# Side-chain swaps in a nanobody against a YwqK family antitoxin

The target was a Streptomyces toxin-antitoxin system YwqK family antitoxin, or possibly one domain of it.

Target sequence: MRIDVDDPELDVGIDQSLIRQGRPFTGETVETDPRTGQVVAVTTYAEGLEDGPARAWYSDGTDRAEGQCRRGIPYGRWRDWHQNGRLAVEKEYGARGTVRSIKKWSESGELIDDRTFDA

Starting nanobody (both chains numbered sequentially): EVQLVESGGGVVQPGGSLRLSCAASGFWFFSLFKYWYRQAAGIERELIARIRSEKKRYYVDSVKGRFTISRDNSENTMYLQMNSLRAEDTGLYYCAKPSSGRDSDSFLIWGQGTLVTVSS

The predicted pose of the binder on its target:
Amino acid sequence: MRIDVDDPELDVGIDQSLIRQGRPFTGETVETDPRTGQVVAVTTYAEGLEDGPARAWYSDGTDRAEGQCRRGIPYGRWRDWHQNGRLAVEKEYGARGTVRSIKKWSESGELIDDRTFDA
Amino acid sequence: EVQLVESGGGVVQPGGSLRLSCAASGFWFFSLFKYWYRQAAGIERELIARIRSEKKRYYVDSVKGRFTISRDNSENTMYLQMNSLRAEDTGLYYCAKPSSGRDSDSFLIWGQGTLVTVSS
């Protein structure tokens, strides 16, 4: 089930989970740029928490970010792009959302940051 | 780990303006619902603004028309623009978001707060 983030039946529960029609939401939410109508984010939920694929786009529809969440936090490989389409950031998340590694590139494609944290 | 770090607080005269920032990390920034709360001395924290999307923003009556909540998704940052400040706006300002996995006694995760003082 895919619904707009502005759906009037979306709410937060007492535990701050995402609910729809009184139940924990399972499905996808879609956010659009109000000026252009372009989809700018799709977020997957399971039982009211972010769980599964997440993607974002710039207002012109080019790729901006992608990865996945597990029970509300980022998990595994995440990638962000510059608006020119070149890779900008690559992160690896471990359990509990800790950053295991990060790489960053300039808009021209030069590697400008490359760090690894605790093994 | 989820982190929220507020900044931009300070001392300002009545009628002045401040812009508070909330830098966020460790969560998907496009997840729904982010909040600003404030706490005056001797009072419980109160919700003052909530953002779900550019089209779905909420303000309490005491700040409506003077404060604007917004977000910059490219910098993973939420803002509170405060205009026409009054003495009663003095307090600690906190950003907050829903907690994941219910790993605390509260259902919200908070920053450390930034102090706003409105004095003549």

All structures and outcomes described here were computed predictions, and none was measured in an experiment.

## Trial 1: Tryptophan 28 to histidine

Swapping the binder's tryptophan 28 to histidine, in CDR1, raised predicted affinity, and this design became the current lead. Trp28 had hydrogen-bonded to target Thr43 and rested against a patch including Ala54, Ala56, Ala65 and Trp78, whereas His28 held no lasting contact. Binder Ser31 also lost its hydrogen bond to target Glu50.

Elsewhere, binder Arg52, Gly101 and Arg102 gained hydrogen bonds to the target backbone at Asp7, Gly72 and Gln16, respectively. Removing the bulky ring may have let the other loops settle more favorably.

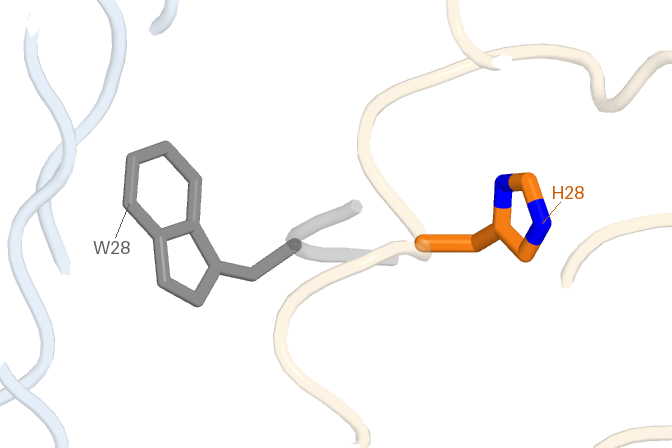
Tryptophan 28 (gray) to histidine (orange), with the old binder overlaid on the new pose and no target residue (blue in close-ups) near enough to draw. Throughout, dashed lines are the polar contacts of just the one model drawn; a bond that most other predictions lack is treated as absent in the text.

## Trial 2: Phenylalanine 107 to proline

Changing phenylalanine 107 to proline in CDR3 sent computed binding sharply down. Both residues touched target Asp15 and Gln16, but with proline, binder Gly101 and Arg102 lost their new hydrogen bonds. The aromatic ring may have helped position the loop, and proline's constrained backbone could have added strain.

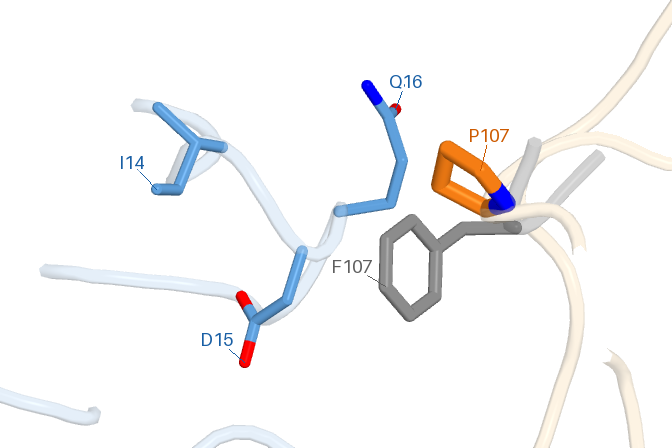
Phenylalanine 107 to proline, beside target Ile14, Asp15 and Gln16.

## Trial 3: Tyrosine 58 to lysine

The CDR2 swap of tyrosine 58 to lysine ranked higher. Neither residue made a steady contact with the target, so the contacts did not explain the gain. The current lead now carried both His28 and Lys58.

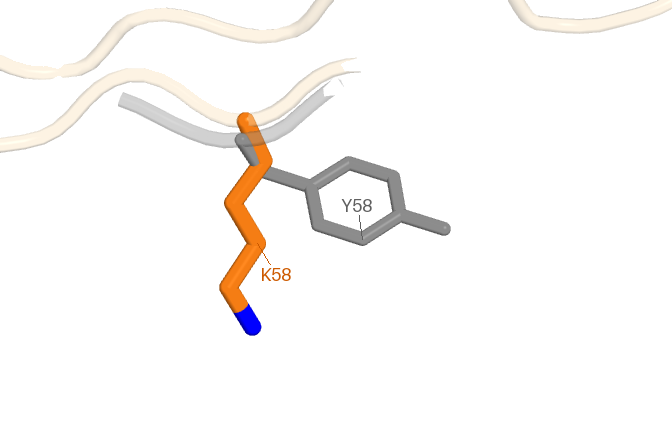
Tyrosine 58 to lysine, with no target residue near enough to draw.

## Trial 4: Serine 31 to asparagine

Predicted affinity fell on changing serine 31 to asparagine in CDR1. Ser31 had only grazed target Glu50, while the longer Asn31 hydrogen-bonded to it, and binder Phe27 gained contact with target Pro74. These gains did not explain the decline, although a new hydrogen bond may fail to repay the cost of stripping water from its partners.

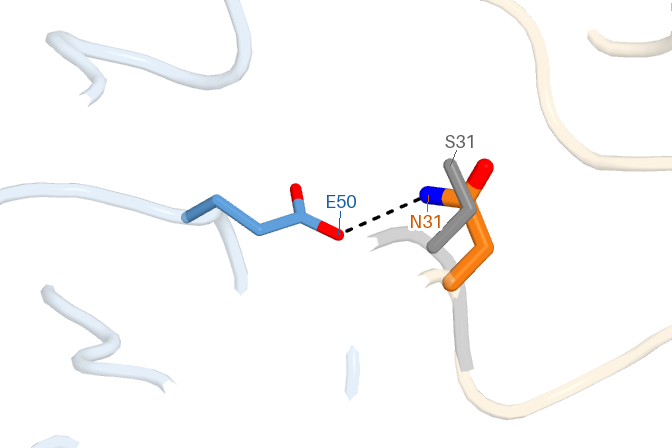
Serine 31 to asparagine, beside target Glu50.

## Trial 5: Arginine 52 to lysine

With arginine 52 changed to lysine in CDR2, the modelled interaction got weaker. Lysine kept the hydrogen bonds to the target backbone at Val5, Asp7 and Leu10, but no longer lay against Leu10. Binder Arg102 also lost its bond to target Gln16. Arginine's broad, flat tip probably supplied a fit that positive charge alone could not.

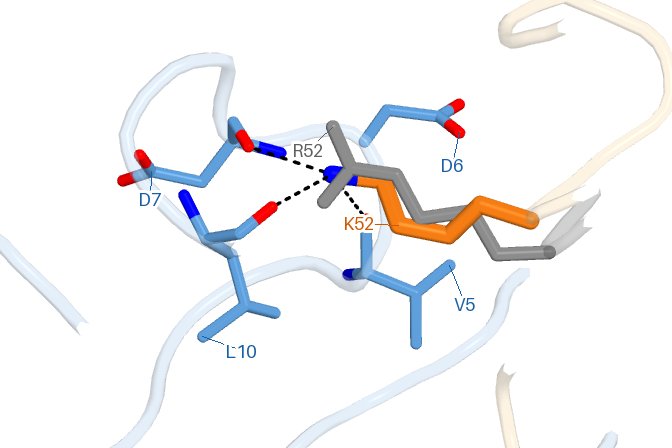
Arginine 52 to lysine, with target Val5, Asp6, Asp7 and Leu10.

## Trial 6: Leucine 32 to proline

Swapping leucine 32 to proline in CDR1 gave what was expected to be a much weaker binder. Leucine had nestled against target Val5 and Leu18, while proline reached only Val5, and the bond from binder Arg102 to target Gln16 disappeared. This hydrophobic patch seemed to need leucine's reach, though proline may also have distorted the loop.

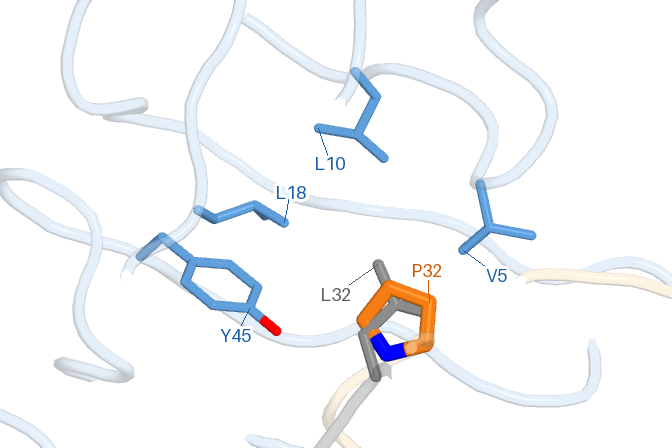
Leucine 32 to proline, with target Val5, Leu10, Leu18 and Tyr45.

## Trial 7: Glycine 101 to asparagine

Computed binding went down with the CDR3 swap of glycine 101 to asparagine. Glycine's backbone had hydrogen-bonded to that of target Gly72. Asparagine found no stable partner, and neighboring Arg102 lost its bond to target Gln16. Glycine may have allowed a close approach that a side chain hindered.

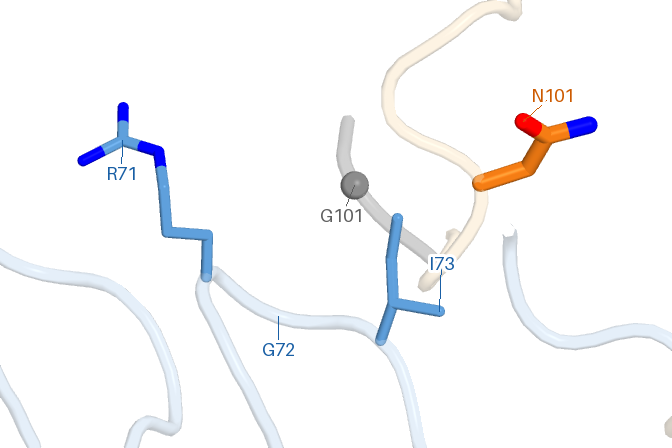
Glycine 101 to asparagine, near target Arg71, Gly72 and Ile73.

## Trial 8: Lysine 55 to arginine

Changing lysine 55 to arginine in CDR2 left predicted affinity about the same, and the current lead kept lysine. Both residues leaned against target Asp6, and arginine added a salt bridge to it. Competition from water may have made that charge pair worth little.

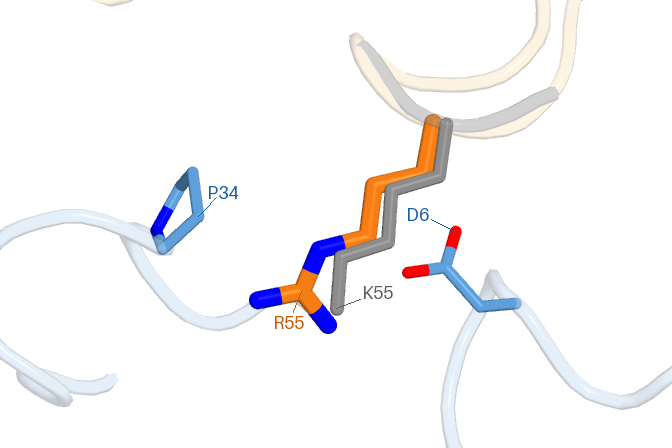
Lysine 55 to arginine, near target Asp6 and Pro34.

## Trial 9: Phenylalanine 107 to proline

Phenylalanine 107 to proline, now tried with Lys58 present, ranked far lower. In the current lead, Phe107 lay against target Ile14, Asp15 and Gln16. The proline variant could not be placed reliably on the target, so its contacts could not be interpreted.

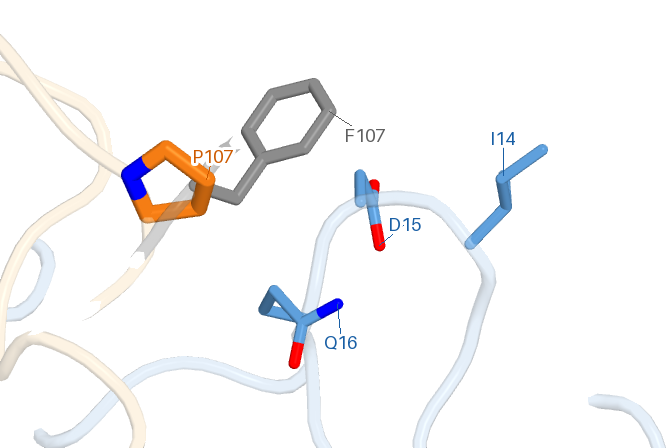
Phenylalanine 107 to proline, with target Ile14, Asp15 and Gln16.

## Trial 10: Leucine 108 to valine

Shortening leucine 108 to valine in CDR3 made the modelled interaction much weaker. Valine still touched target Gln16, but binder Arg102 lost both its hydrogen bond to that residue and its salt bridge to target Glu50. Binder Arg52 also stopped resting against target Leu10. Valine branches closer to the backbone, which may have disturbed the loop's seating.

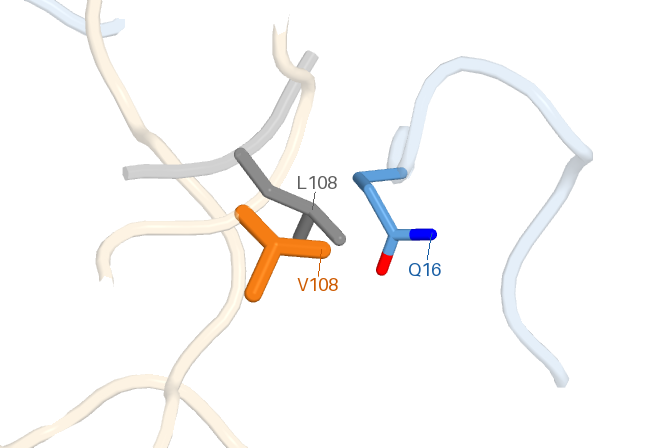
Leucine 108 to valine, beside target Gln16.

## Trial 11: Phenylalanine 27 to glutamine

The CDR1 swap of phenylalanine 27 to glutamine ranked about level with the current lead and was not kept. Phenylalanine had merely brushed target Lys91, and glutamine brushed Lys91 and Tyr93, while binder Phe33 gained contact with target Leu18. Position 27 appeared peripheral enough to accept either an aromatic or a polar side chain.

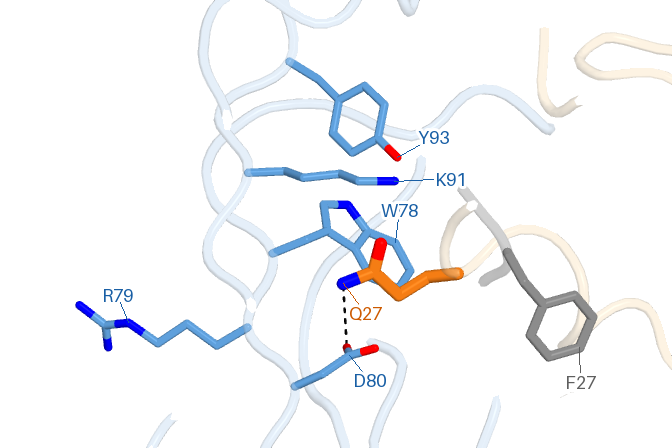
Phenylalanine 27 to glutamine, with target residues including Trp78, Lys91 and Tyr93.

## Trial 12: Arginine 50 to alanine

Predicted affinity fell steeply on trimming arginine 50 to alanine in CDR2. Arg50 had formed a salt bridge with target Asp11, which alanine's methyl group cannot do. That loss was a plausible cause, but the variant yielded no trustworthy binding arrangement to inspect.

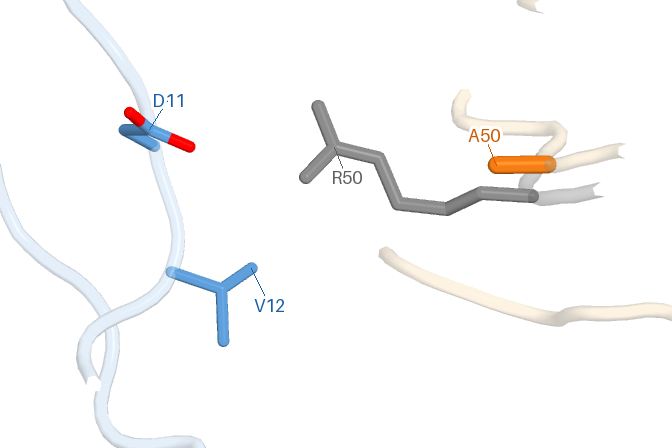
Arginine 50 to alanine, with target Asp11 and Val12.

## Trial 13: Tyrosine 35 to threonine

Changing tyrosine 35 to threonine in CDR1 drove computed binding far down. Tyrosine had both pressed against target Gln16 and hydrogen-bonded to it, whereas threonine made no persistent contact. The binder shifted, and its Gly101 and Arg102 lost their bonds to the target backbone. Threonine also carries a hydroxyl, but probably held it too far from the target.

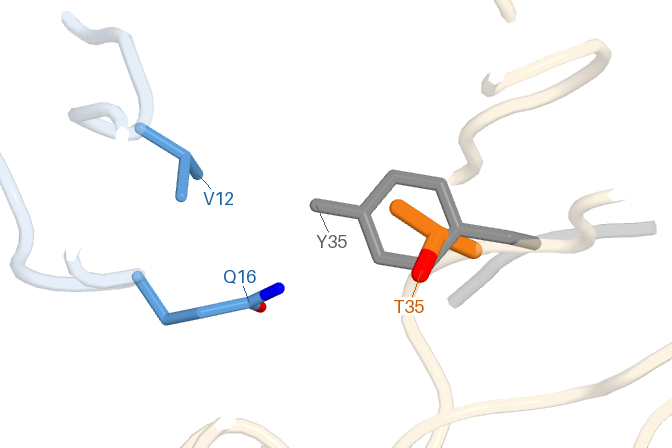
Tyrosine 35 to threonine, near target Val12 and Gln16.

## Trial 14: Phenylalanine 30 to glycine

The design ranked far lower after the CDR1 swap of phenylalanine 30 to glycine. The ring had sat against target Ala54 and Trp78, while glycine only skimmed target Thr43, Tyr45 and Glu50. Binder Asn73 lost a backbone hydrogen bond with target Arg64, and binder Arg102 lost its salt bridge. Removing the ring likely uncovered a hydrophobic patch and loosened the loop.

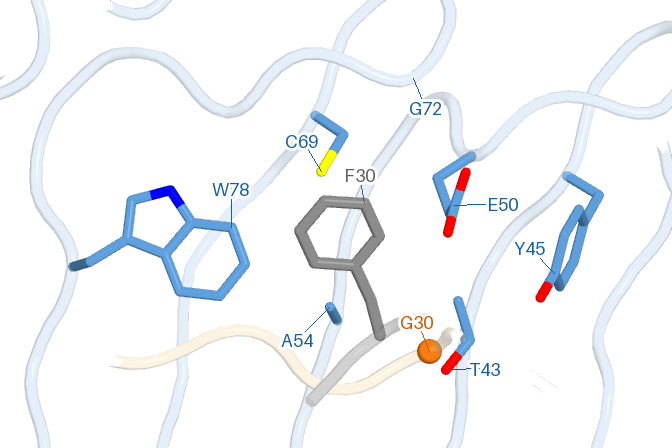
Phenylalanine 30 to glycine, with target residues including Thr43, Tyr45, Glu50, Ala54 and Trp78.

## Trial 15: Phenylalanine 107 to arginine

A much weaker binder was expected from changing phenylalanine 107 to arginine. Arginine kept contact with target Asp15 and Gln16 but lost Ile14, and binder Arg102 lost its hydrogen bond and salt bridge. Together with the proline trials, this suggested that the site favored an aromatic ring, even with an acidic target residue close by.

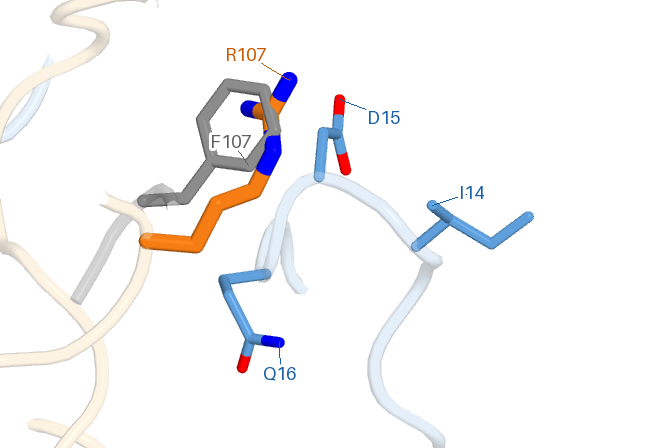
Phenylalanine 107 to arginine, beside target Ile14, Asp15 and Gln16.

## Trial 16: Arginine 102 to lysine

Swapping arginine 102 to lysine in CDR3 greatly weakened the modelled interaction. Arginine had lain along target Gln16 and Leu49, hydrogen-bonded to the Gln16 backbone and formed a salt bridge with target Glu50. Lysine sustained none of this despite its matching charge. Its single amino group presumably could not span the partners that arginine's forked guanidinium reached.

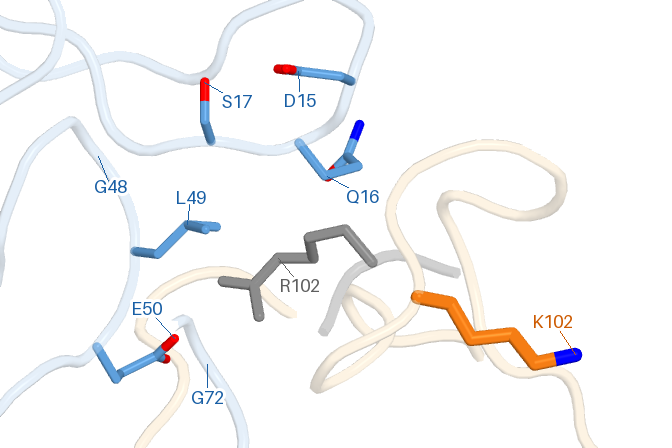
Arginine 102 to lysine, with target residues including Gln16, Leu49 and Glu50.

## Trial 17: Phenylalanine 29 to tyrosine

Computed binding hardly moved on changing phenylalanine 29 to tyrosine in CDR1, so the current lead stayed. Phenylalanine had touched target Ala56 and Ala65, and tyrosine retained only Ala65. Keeping an aromatic ring on this small nonpolar surface may have been sufficient.

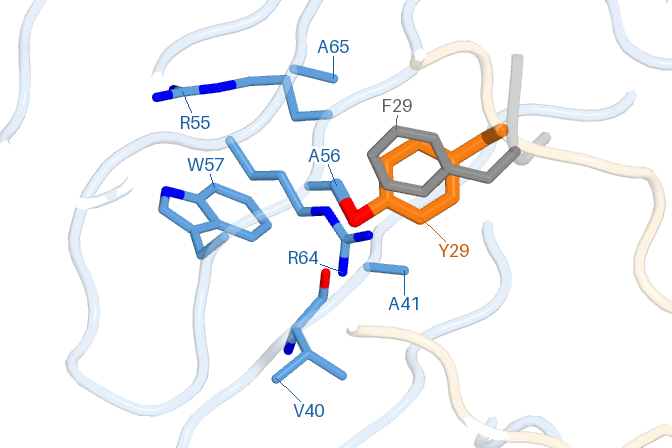
Phenylalanine 29 to tyrosine, with target residues including Ala56, Arg64 and Ala65.

## Trial 18: Arginine 102 to asparagine

With arginine 102 changed to asparagine, predicted affinity fell sharply. Arginine's contacts with target Gln16, Leu49 and Glu50 gave way to contact with target Ile73. Short, neutral asparagine could not form the salt bridge, and the earlier lysine result suggested that arginine's shape mattered too.

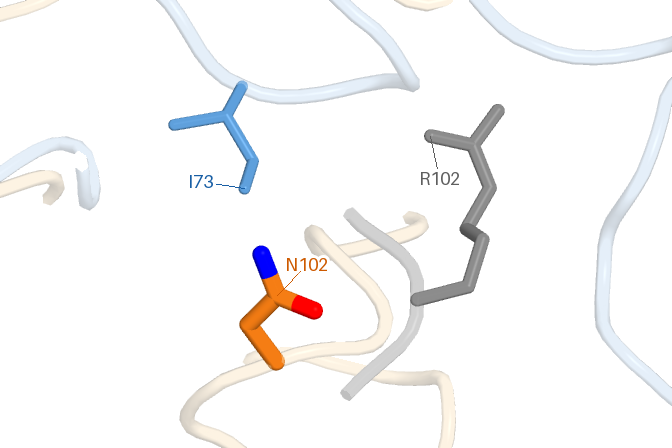
Arginine 102 to asparagine, near target Ile73, with the old binder overlaid on the new pose.

## The resulting design

The best design came from trial 3 and combined tryptophan 28 to histidine with tyrosine 58 to lysine. It ranked far higher than the start, and its interface was predicted with confidence, although neither new side chain held a steady target contact.

Final sequence: EVQLVESGGGVVQPGGSLRLSCAASGFHFFSLFKYWYRQAAGIERELIARIRSEKKRKYVDSVKGRFTISRDNSENTMYLQMNSLRAEDTGLYYCAKPSSGRDSDSFLIWGQGTLVTVSS

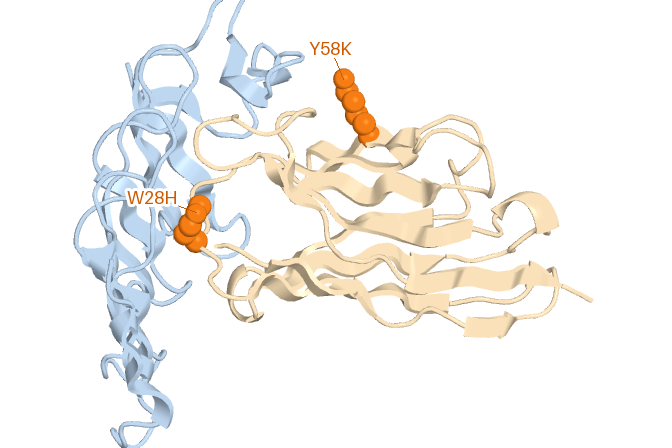
The whole final complex, with the target pale blue, the binder pale orange and the side chains that differ from the start as orange spheres.

## What this target wants from a binder

The predictions favored surrounding target Gln16 with the binder's Tyr35, Arg102, Phe107 and Leu108: a long aromatic hydrogen-bond partner, a guanidinium reaching target Glu50, a nonpolar ring and a full-length leucine. Many lower-ranked swaps, even distant ones, broke the bond from binder Arg102 to the target backbone. Glycine was preferred at binder position 101, against target Gly72.

In CDR2, the predictions favored Arg50 opposite target Asp11 and Arg52 along the target backbone at Val5, Asp7 and Leu10. In CDR1, they favored hydrophobic bulk, with Phe30 on target Ala54 and Trp78 and Leu32 on target Val5 and Leu18. Histidine was preferred over tryptophan at binder position 28 and lysine over tyrosine at 58, while positions 27, 29 and 55 tolerated the swaps tried.

The changes to avoid in the binder, by these predictions, were proline at 32 or 107, arginine at 107, asparagine at 31 or 101, and smaller side chains at 30, 35, 50, 102 or 108. Even lysine in place of arginine at 52 or 102 lowered predicted affinity, suggesting that these sites needed the shape of the side chain as well as its charge.